A tryptophan lay among the strand residues of this binding site, alongside isoleucines and a fringe of acidic loop residues. The target was a hydrogenase expression/formation C-terminal domain-containing protein from Sporomusaceae, and the binder an 86-residue miniprotein. All structures here were modeled, so every effect on binding is a prediction, not a measurement.

Target sequence: MAETDQTALAPLAKAVLEEVRQAYAALEEHGRGHTLFLDKLPLTPEERQTILDFLGQGEVSIKIEDALEPAQWRETAFSGIWHGVYCNLQDTPVLETIEIAWYPELAAAQREDVAKDGQRLNTWLNEQGSPT

Starting binder: SEVEEQSEYFIAIVRTLLEGMGYTIHKLEIVEVDDEKDELVIKAIAEIEDREGEEYVVRARQVLDRRNGNRIKEITIVIPPASEQS

Here is the predicted structure of the unmutated complex.
Amino acid sequence: MAETDQTALAPLAKAVLEEVRQAYAALEEHGRGHTLFLDKLPLTPEERQTILDFLGQGEVSIKIEDALEPAQWRETAFSGIWHGVYCNLQDTPVLETIEIAWYPELAAAQREDVAKDGQRLNTWLNEQGSPT
Amino acid sequence: SEVEEQSEYFIAIVRTLLEGMGYTIHKLEIVEVDDEKDELVIKAIAEIEDREGEEYVVRARQVLDRRNGNRIKEITIVIPPASEQS
């Protein structure tokens, strides 16, 4: 029995990105942060990679060098959206997050970037809206 | 000043991350600023305590790209192993 292959964005990946969109808008409007735990979702490797590819990669990285709980965050292509990876002692990822956070002093430098990136995110997700 | 503003951003980020990881911060201060041609490097020390009551001296470093409007390139926070604190 043949399975029908879908080329559209997987529903779980879409749901995660919609949650990110809503949290990003809340960060801009209310200054409220949000954390999604990707490792707690039943994502296939392809769905996980689709989410990360969509969010992209920015230039800012933050790294915690800790023998017991090493962790790193990389800013996505959207300022204020961070991809976090926590590892065990064998450098194996054990916790993975998407964190939407607005830091007070950093936010003053990045408020213009958040507004601009919010428009890009909406454009990518909006199937009925105008481009750009 | 420019260095003071960047230091405040750095401290806020370090504080937010350490507190988010569940540490209590007893001290957090800038200890060095290396102003080089293409990079500005700001270093901080934090004295923290975990939930078990163990204390650590944490080193943090922020690298800014002078060639790109002093935008942040990297932040590193080094939490030493507990055996190095005794």

The binder's fourth strand paired with the target's backbone from S61 to E65, while its first helix covered target I62, I64, W73, Y103 and L106. Each mutant was made from, and compared with, the best design so far, called the template.

## Positions 71 and 75

The first mutant combined R to S at position 71 with I to W at position 75. Binder R71 had no lasting target contact, whereas I75 formed backbone hydrogen bonds with target S61 and K63 and rested on I62. With these mutations, the binder was expected to bind less tightly. No reliable complex emerged. Tryptophan may have crowded the paired strands, but the two effects could not be separated.

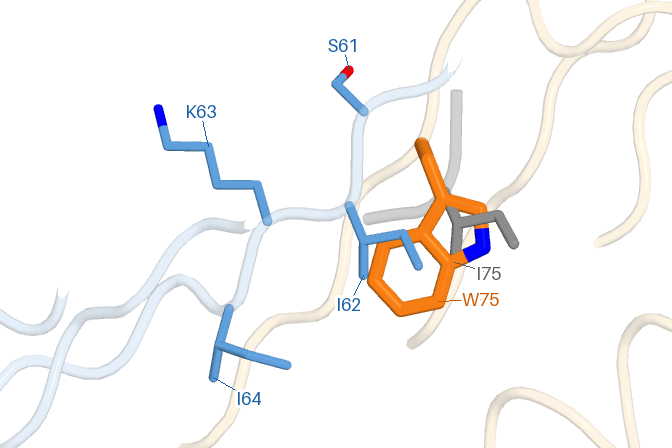
I to W at position 75 near target S61 to I64, with the old side chain gray, the new one orange and target residues blue. Each close-up shows one of several predicted models, with close polar atoms joined by dashes; the discussion ignores those that don't recur across predictions.

## Position 73

The next mutation was K to S at position 73, where the binder's lysine grazed target E59, V60 and S61. Following this change, the binder was predicted to bind more weakly, and its placement became uncertain. A long, positive side chain may have mattered near the acidic E59.

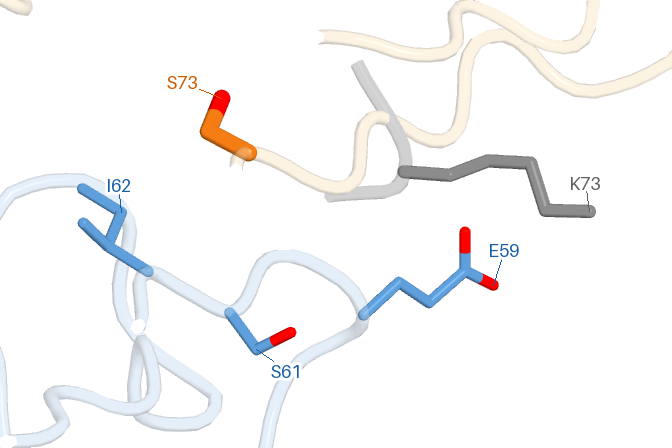
K to S at position 73, beside target E59, S61 and I62.

## Position 77

I to F at position 77 replaced a binder residue that lay against target I64 and shared backbone hydrogen bonds with K63 and E65. Predicted target engagement was reduced, with no dependable binding arrangement. The rigid ring perhaps fitted poorly where isoleucine had met isoleucine.

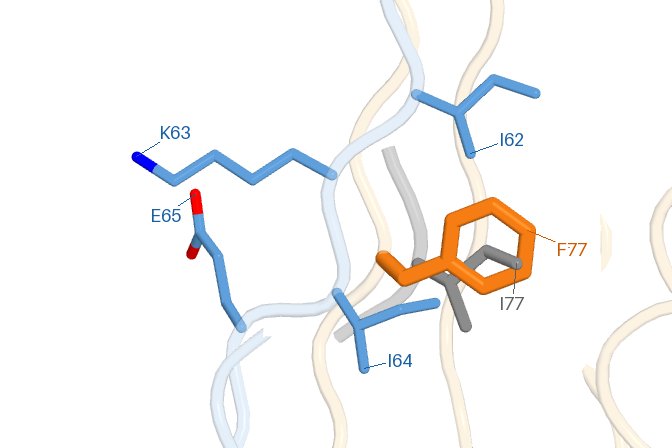
I to F at position 77, with target I62 to E65.

## Positions 21 and 79

M to Q at position 21 was paired with I to K at position 79. Both original residues touched target I64, and binder I79 also met D66 and hydrogen-bonded to the E65 backbone. With this pair, weaker binding was expected. The complex could not be modeled with confidence. Losing nonpolar cover over target I64 was a plausible cause, though neither mutation could be singled out.

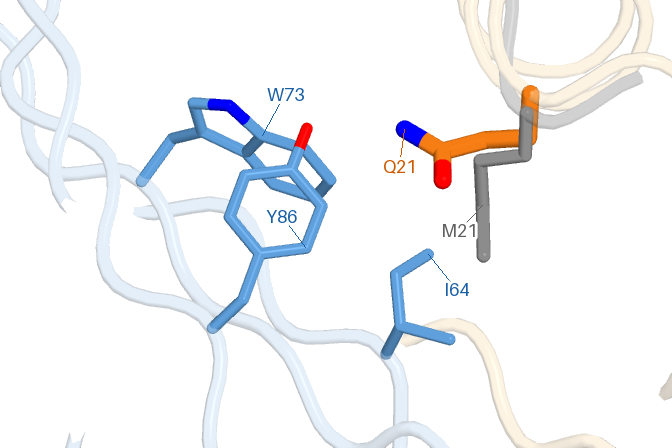
M to Q at position 21, with target I64, W73 and Y86.

## Position 17

Binder L17, on the first helix, nestled against target I62 and W73. Following L to F at position 17, the mutant was predicted to hold the target less tightly. It found no convincing placement, suggesting that this nonpolar patch had little room for a ring.

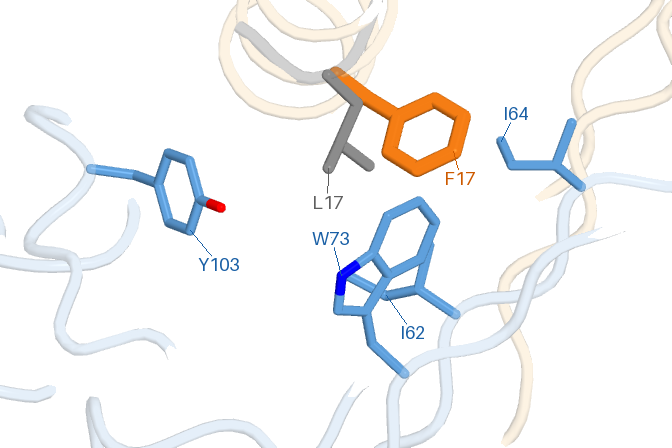
L to F at position 17, among target I62, I64, W73 and Y103.

## Positions 21 and 75

This mutant carried M to L at position 21 and I to F at position 75, altering the binder's contacts with target I64 and I62, respectively. Its modeled engagement fell below the template's, and no trustworthy complex was obtained. Both mutants with an aromatic at 75 had now fared poorly, hinting at crowding, but each carried a second mutation.

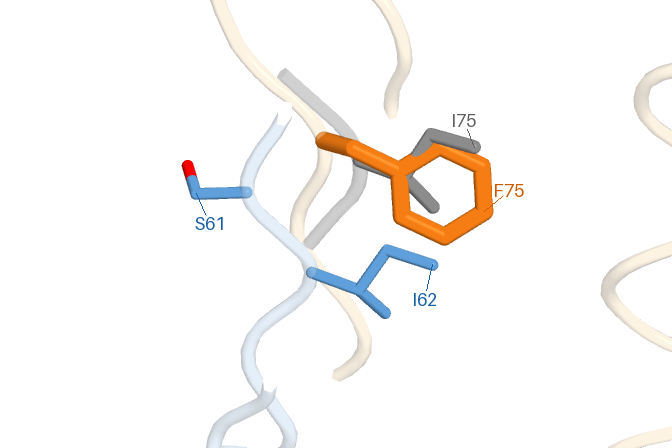
I to F at position 75, next to target S61 and I62.

## Position 74

Binder E74 only brushed target S61. With E to D at position 74, the binder was expected to bind less tightly, and its docking was unresolved. So slight a contact did not explain the loss, although aspartate is generally less suited to strands than glutamate.

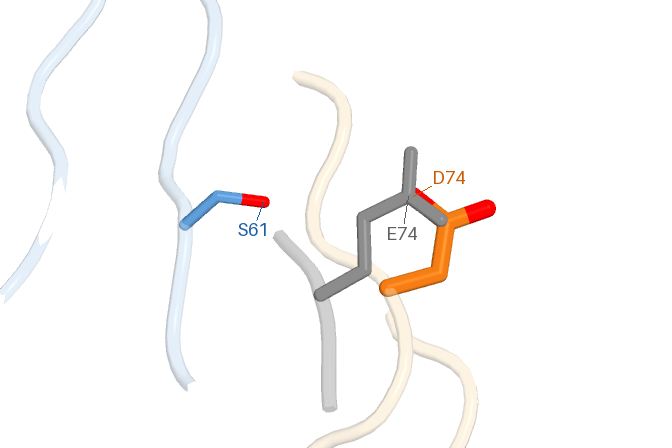
E to D at position 74, near target S61.

## Position 76

T to V at position 76 exchanged a hydroxyl for a methyl group on a binder residue lying against target E65. Following this mutation, tighter binding was predicted, and the mutant became the template. The binder settled into a shifted position, with V76 still against target E65. Valine favors strands and may have suited the nonpolar stem of the glutamate.

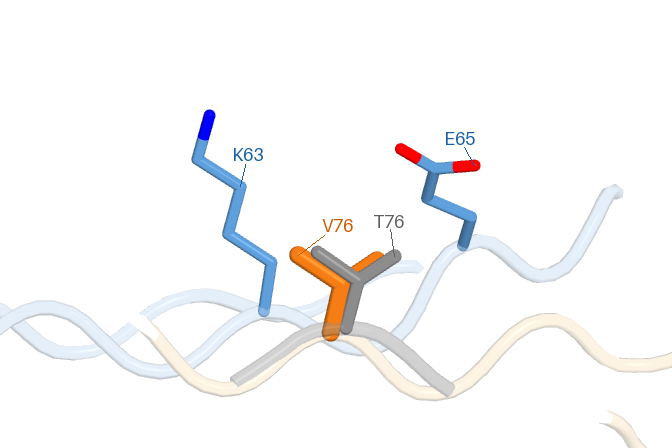
T to V at position 76, with target K63 and E65.

## Position 73 again

In the new template, binder K73 made a backbone hydrogen bond with target S61. The effect of K to Y at position 73 was a large drop in predicted engagement. No reliable complex remained. Tyrosine is large but, like serine, uncharged, so lysine's charge or flexibility seemed more important than its size alone.

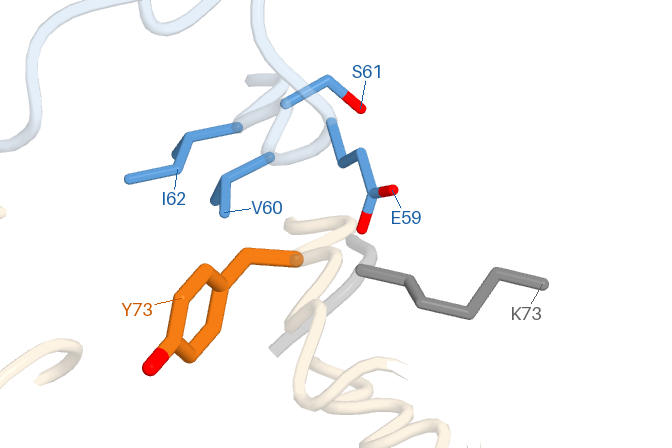
K to Y at position 73, alongside target E59 to I62.

## Position 21

Binder M21 was now touching target I64 and L106. With M to R at position 21, the binder was expected to bind more tightly, and this mutant became the template.

The binder shifted again. Its R21 lay along target I64 and E69, formed a salt bridge with D66 and hydrogen-bonded to the E69 backbone. Binder L17 gained contact with target I64 and W73, and binder I79 with target I64. Arginine probably suited this boundary because its stem could cover nonpolar surface while its charged tip reached the acidic loop, which glutamine and leucine could not do in the same way.

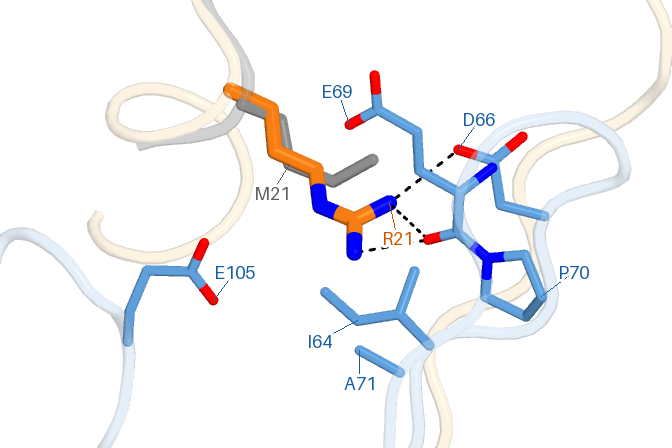
M to R at position 21, with target I64, D66, E69, P70, A71 and E105.

## Position 13

I to F at position 13 enlarged a binder helix residue that sat against target I62 and Y103. Following this mutation, much weaker binding was predicted. Phenylalanine kept both partners, but binder L17 lost touch with target W73. The ring may have propped the helix away from the tryptophan.

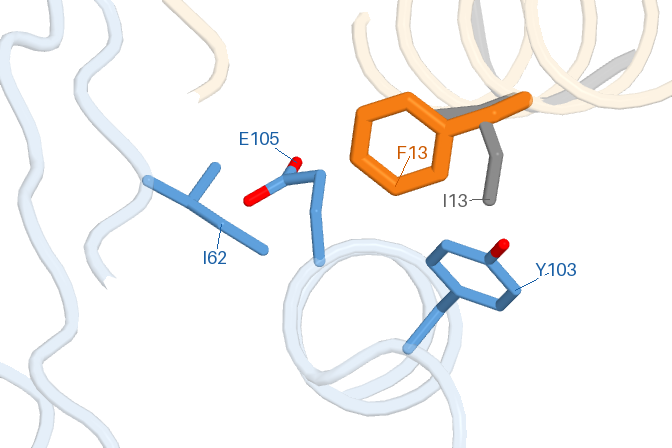
I to F at position 13, with target I62, Y103 and E105.

## Position 80

Binder P80, in the loop after the fourth strand, had no persistent contact with the target. Modeled engagement declined with P to R at position 80. Arginine found no steady partner either, while binder I13 parted from target I62 and binder V76 from target E65. Proline's rigidity may have helped hold the interface in shape from a distance.

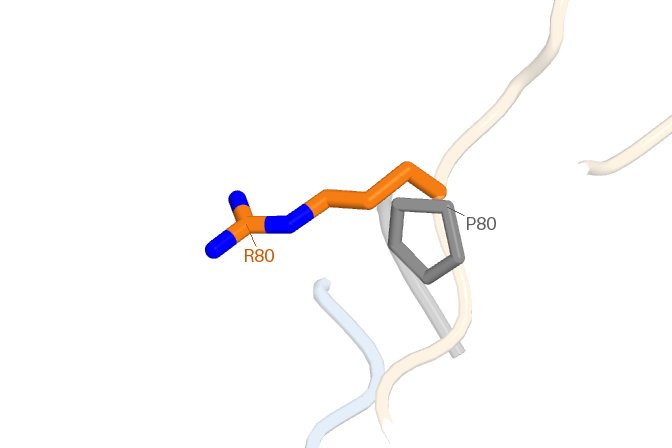
P to R at position 80, with no target residue close enough to be drawn.

## Position 13 again

I to G at position 13 removed the binder side chain that met target I62 and Y103. With glycine, the binder was expected to bind far less tightly. It moved on the target, its G13 merely skimmed target L106, and its L17 lost target W73. Glycine leaves a gap and tends to destabilize helices. Together with the phenylalanine result, this suggested a need for a medium-sized nonpolar residue.

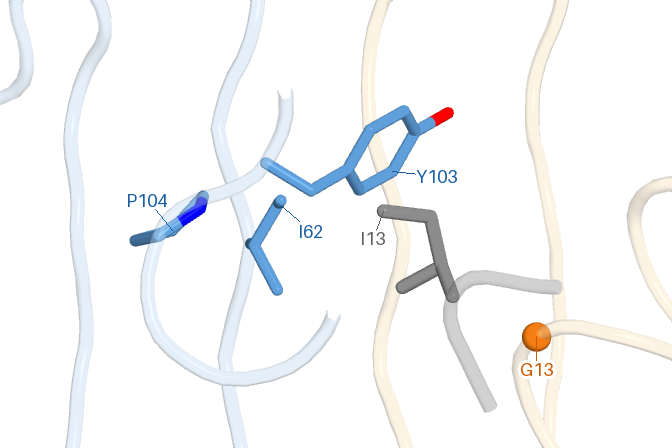
I to G at position 13, with target I62, Y103 and P104.

## Positions 71 and 72

R to N at position 71 came with I to K at position 72. Binder R71 still lacked a stable partner, and I72 leaned on target V60. Following these mutations, the binder was predicted to bind more tightly, and both were kept in the template.

Each new residue touched target E59 only lightly, but binder K73 gained a backbone hydrogen bond with E59 and a contact with V60. The longer strand pairing was the likely benefit, though it could not be assigned to either mutation.

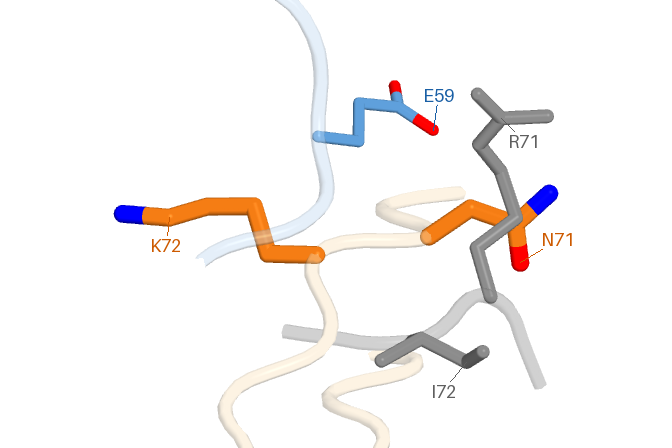
R to N at position 71 and I to K at position 72, near target E59.

## Position 17 again

Binder L17 now bridged target I64 and W73. After L to I at position 17, predicted engagement was comparable to that of the template, which was retained. The new isoleucine kept target I64 but not W73, and binder I77 lost its contact with target I64. The position apparently tolerated a leucine-sized alternative better than a ring.

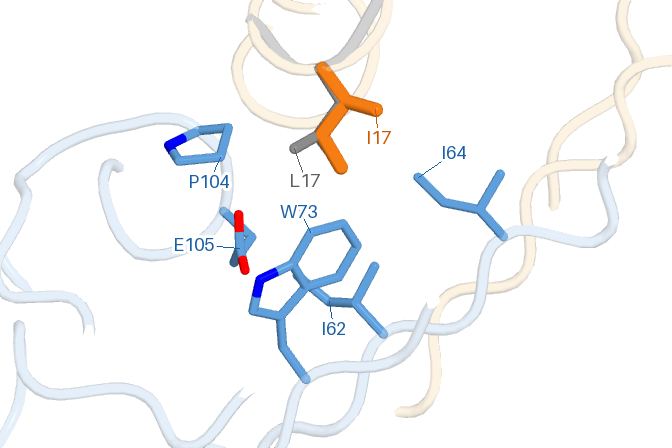
L to I at position 17, with target I62, I64, W73, P104 and E105.

## Positions 9 and 79

This mutant joined Y to K at position 9 with I to T at position 79. Binder Y9 had glancing contacts with target V60, W82 and Y103, while I79 rested on target I64 and D66 and hydrogen-bonded to the E65 backbone. With both mutations, far weaker binding was expected.

Binder K9 had no steady partner. T79 kept the backbone pairing and the contact with target D66, and added hydrogen bonds to the E65 and D66 backbone, but left I64. As the binder moved, its A12 and I13 lost target Y103, and I13 traded target I62 for L106, while binder L17 gained target I62 and W82. The new contacts apparently did not compensate for the lost nonpolar ones.

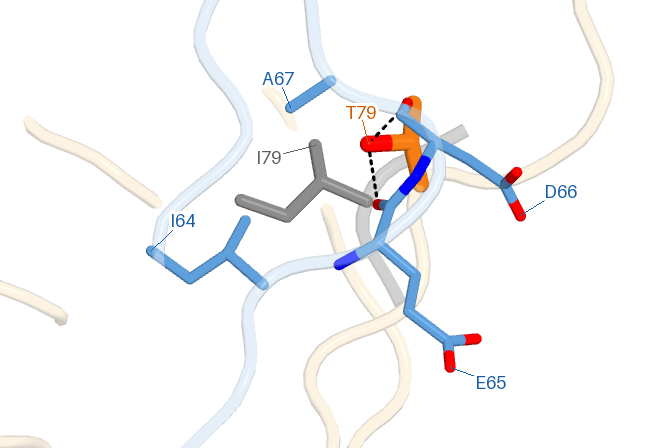
I to T at position 79, with target I64 to A67.

## Position 79

I to T at position 79 was then made alone, replacing the binder isoleucine that met target I64, E65 and D66. Following this mutation, the binder was predicted to bind much less tightly, and no credible complex was found. Threonine was thus enough for a large loss, leaving the effect of the position 9 mutation unknown. Isoleucine's nonpolar cover over target I64 probably mattered.

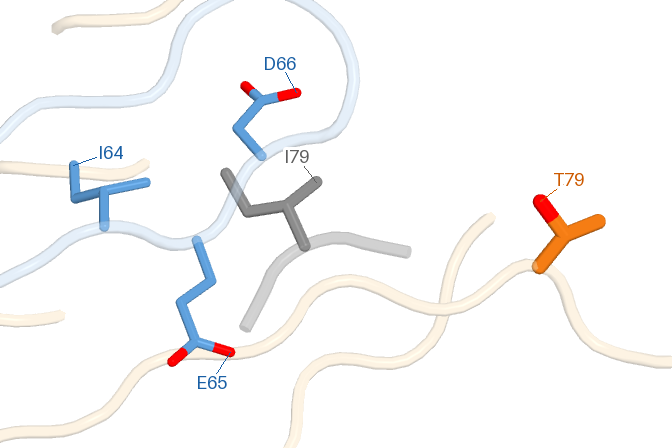
I to T at position 79, with target I64, E65 and D66.

## A further change at position 73

K to R at position 73 altered a binder residue that paired with the backbone of target E59 and S61 and touched V60. Modeled engagement was about the same, so the template stood. Arginine kept these contacts, although binder A12 lost target Y103. Unlike serine and tyrosine, it preserved a long, positive side chain, which probably explained the tolerance.

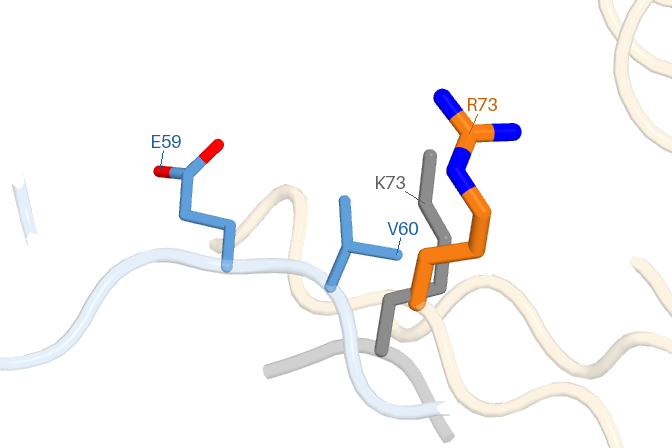
K to R at position 73, beside target E59 and V60.

## What the predictions favored

The best design carried M to R at position 21, R to N at position 71, I to K at position 72 and T to V at position 76. Its interface was modeled with confidence, and it was predicted to bind far more tightly than the starting binder.

Final binder: SEVEEQSEYFIAIVRTLLEGRGYTIHKLEIVEVDDEKDELVIKAIAEIEDREGEEYVVRARQVLDRRNGNNKKEIVIVIPPASEQS

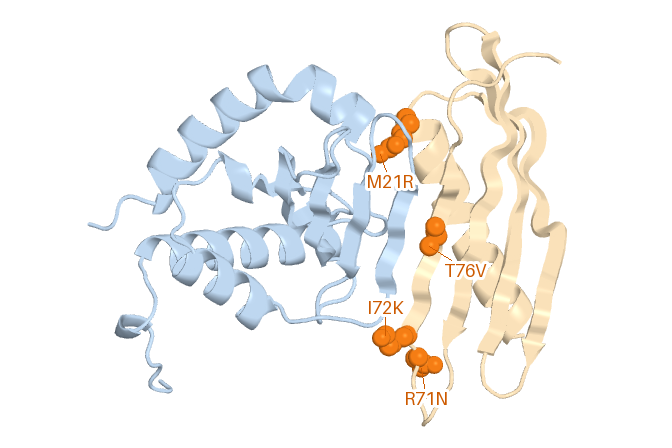
The final complex, with the target pale blue, the binder pale orange and the side chains that differ from the start as orange spheres.

The predictions favored a binder strand paired with the target's backbone from E59 to E65, through binder positions 73, 75, 77 and 79. Along it, they preferred lysine or arginine at 73, isoleucines at 75, 77 and 79 over target I62 and I64, and valine at 76 beside target E65, which V78 also touched. Asparagine at 71 and lysine at 72 were favored as a pair.

On the binder's helix, the models favored isoleucine at 13 against target I62 and Y103, leucine or isoleucine at 17 over target I64, and arginine at 21 reaching target D66 and E69. They argued against phenylalanine at 13, 17 or 77, glycine at 13, serine or tyrosine at 73, aspartate at 74, threonine at 79 and arginine in place of proline at 80. Aromatics at 75 and lysine at 79 were also suspect, though tested only alongside other mutations.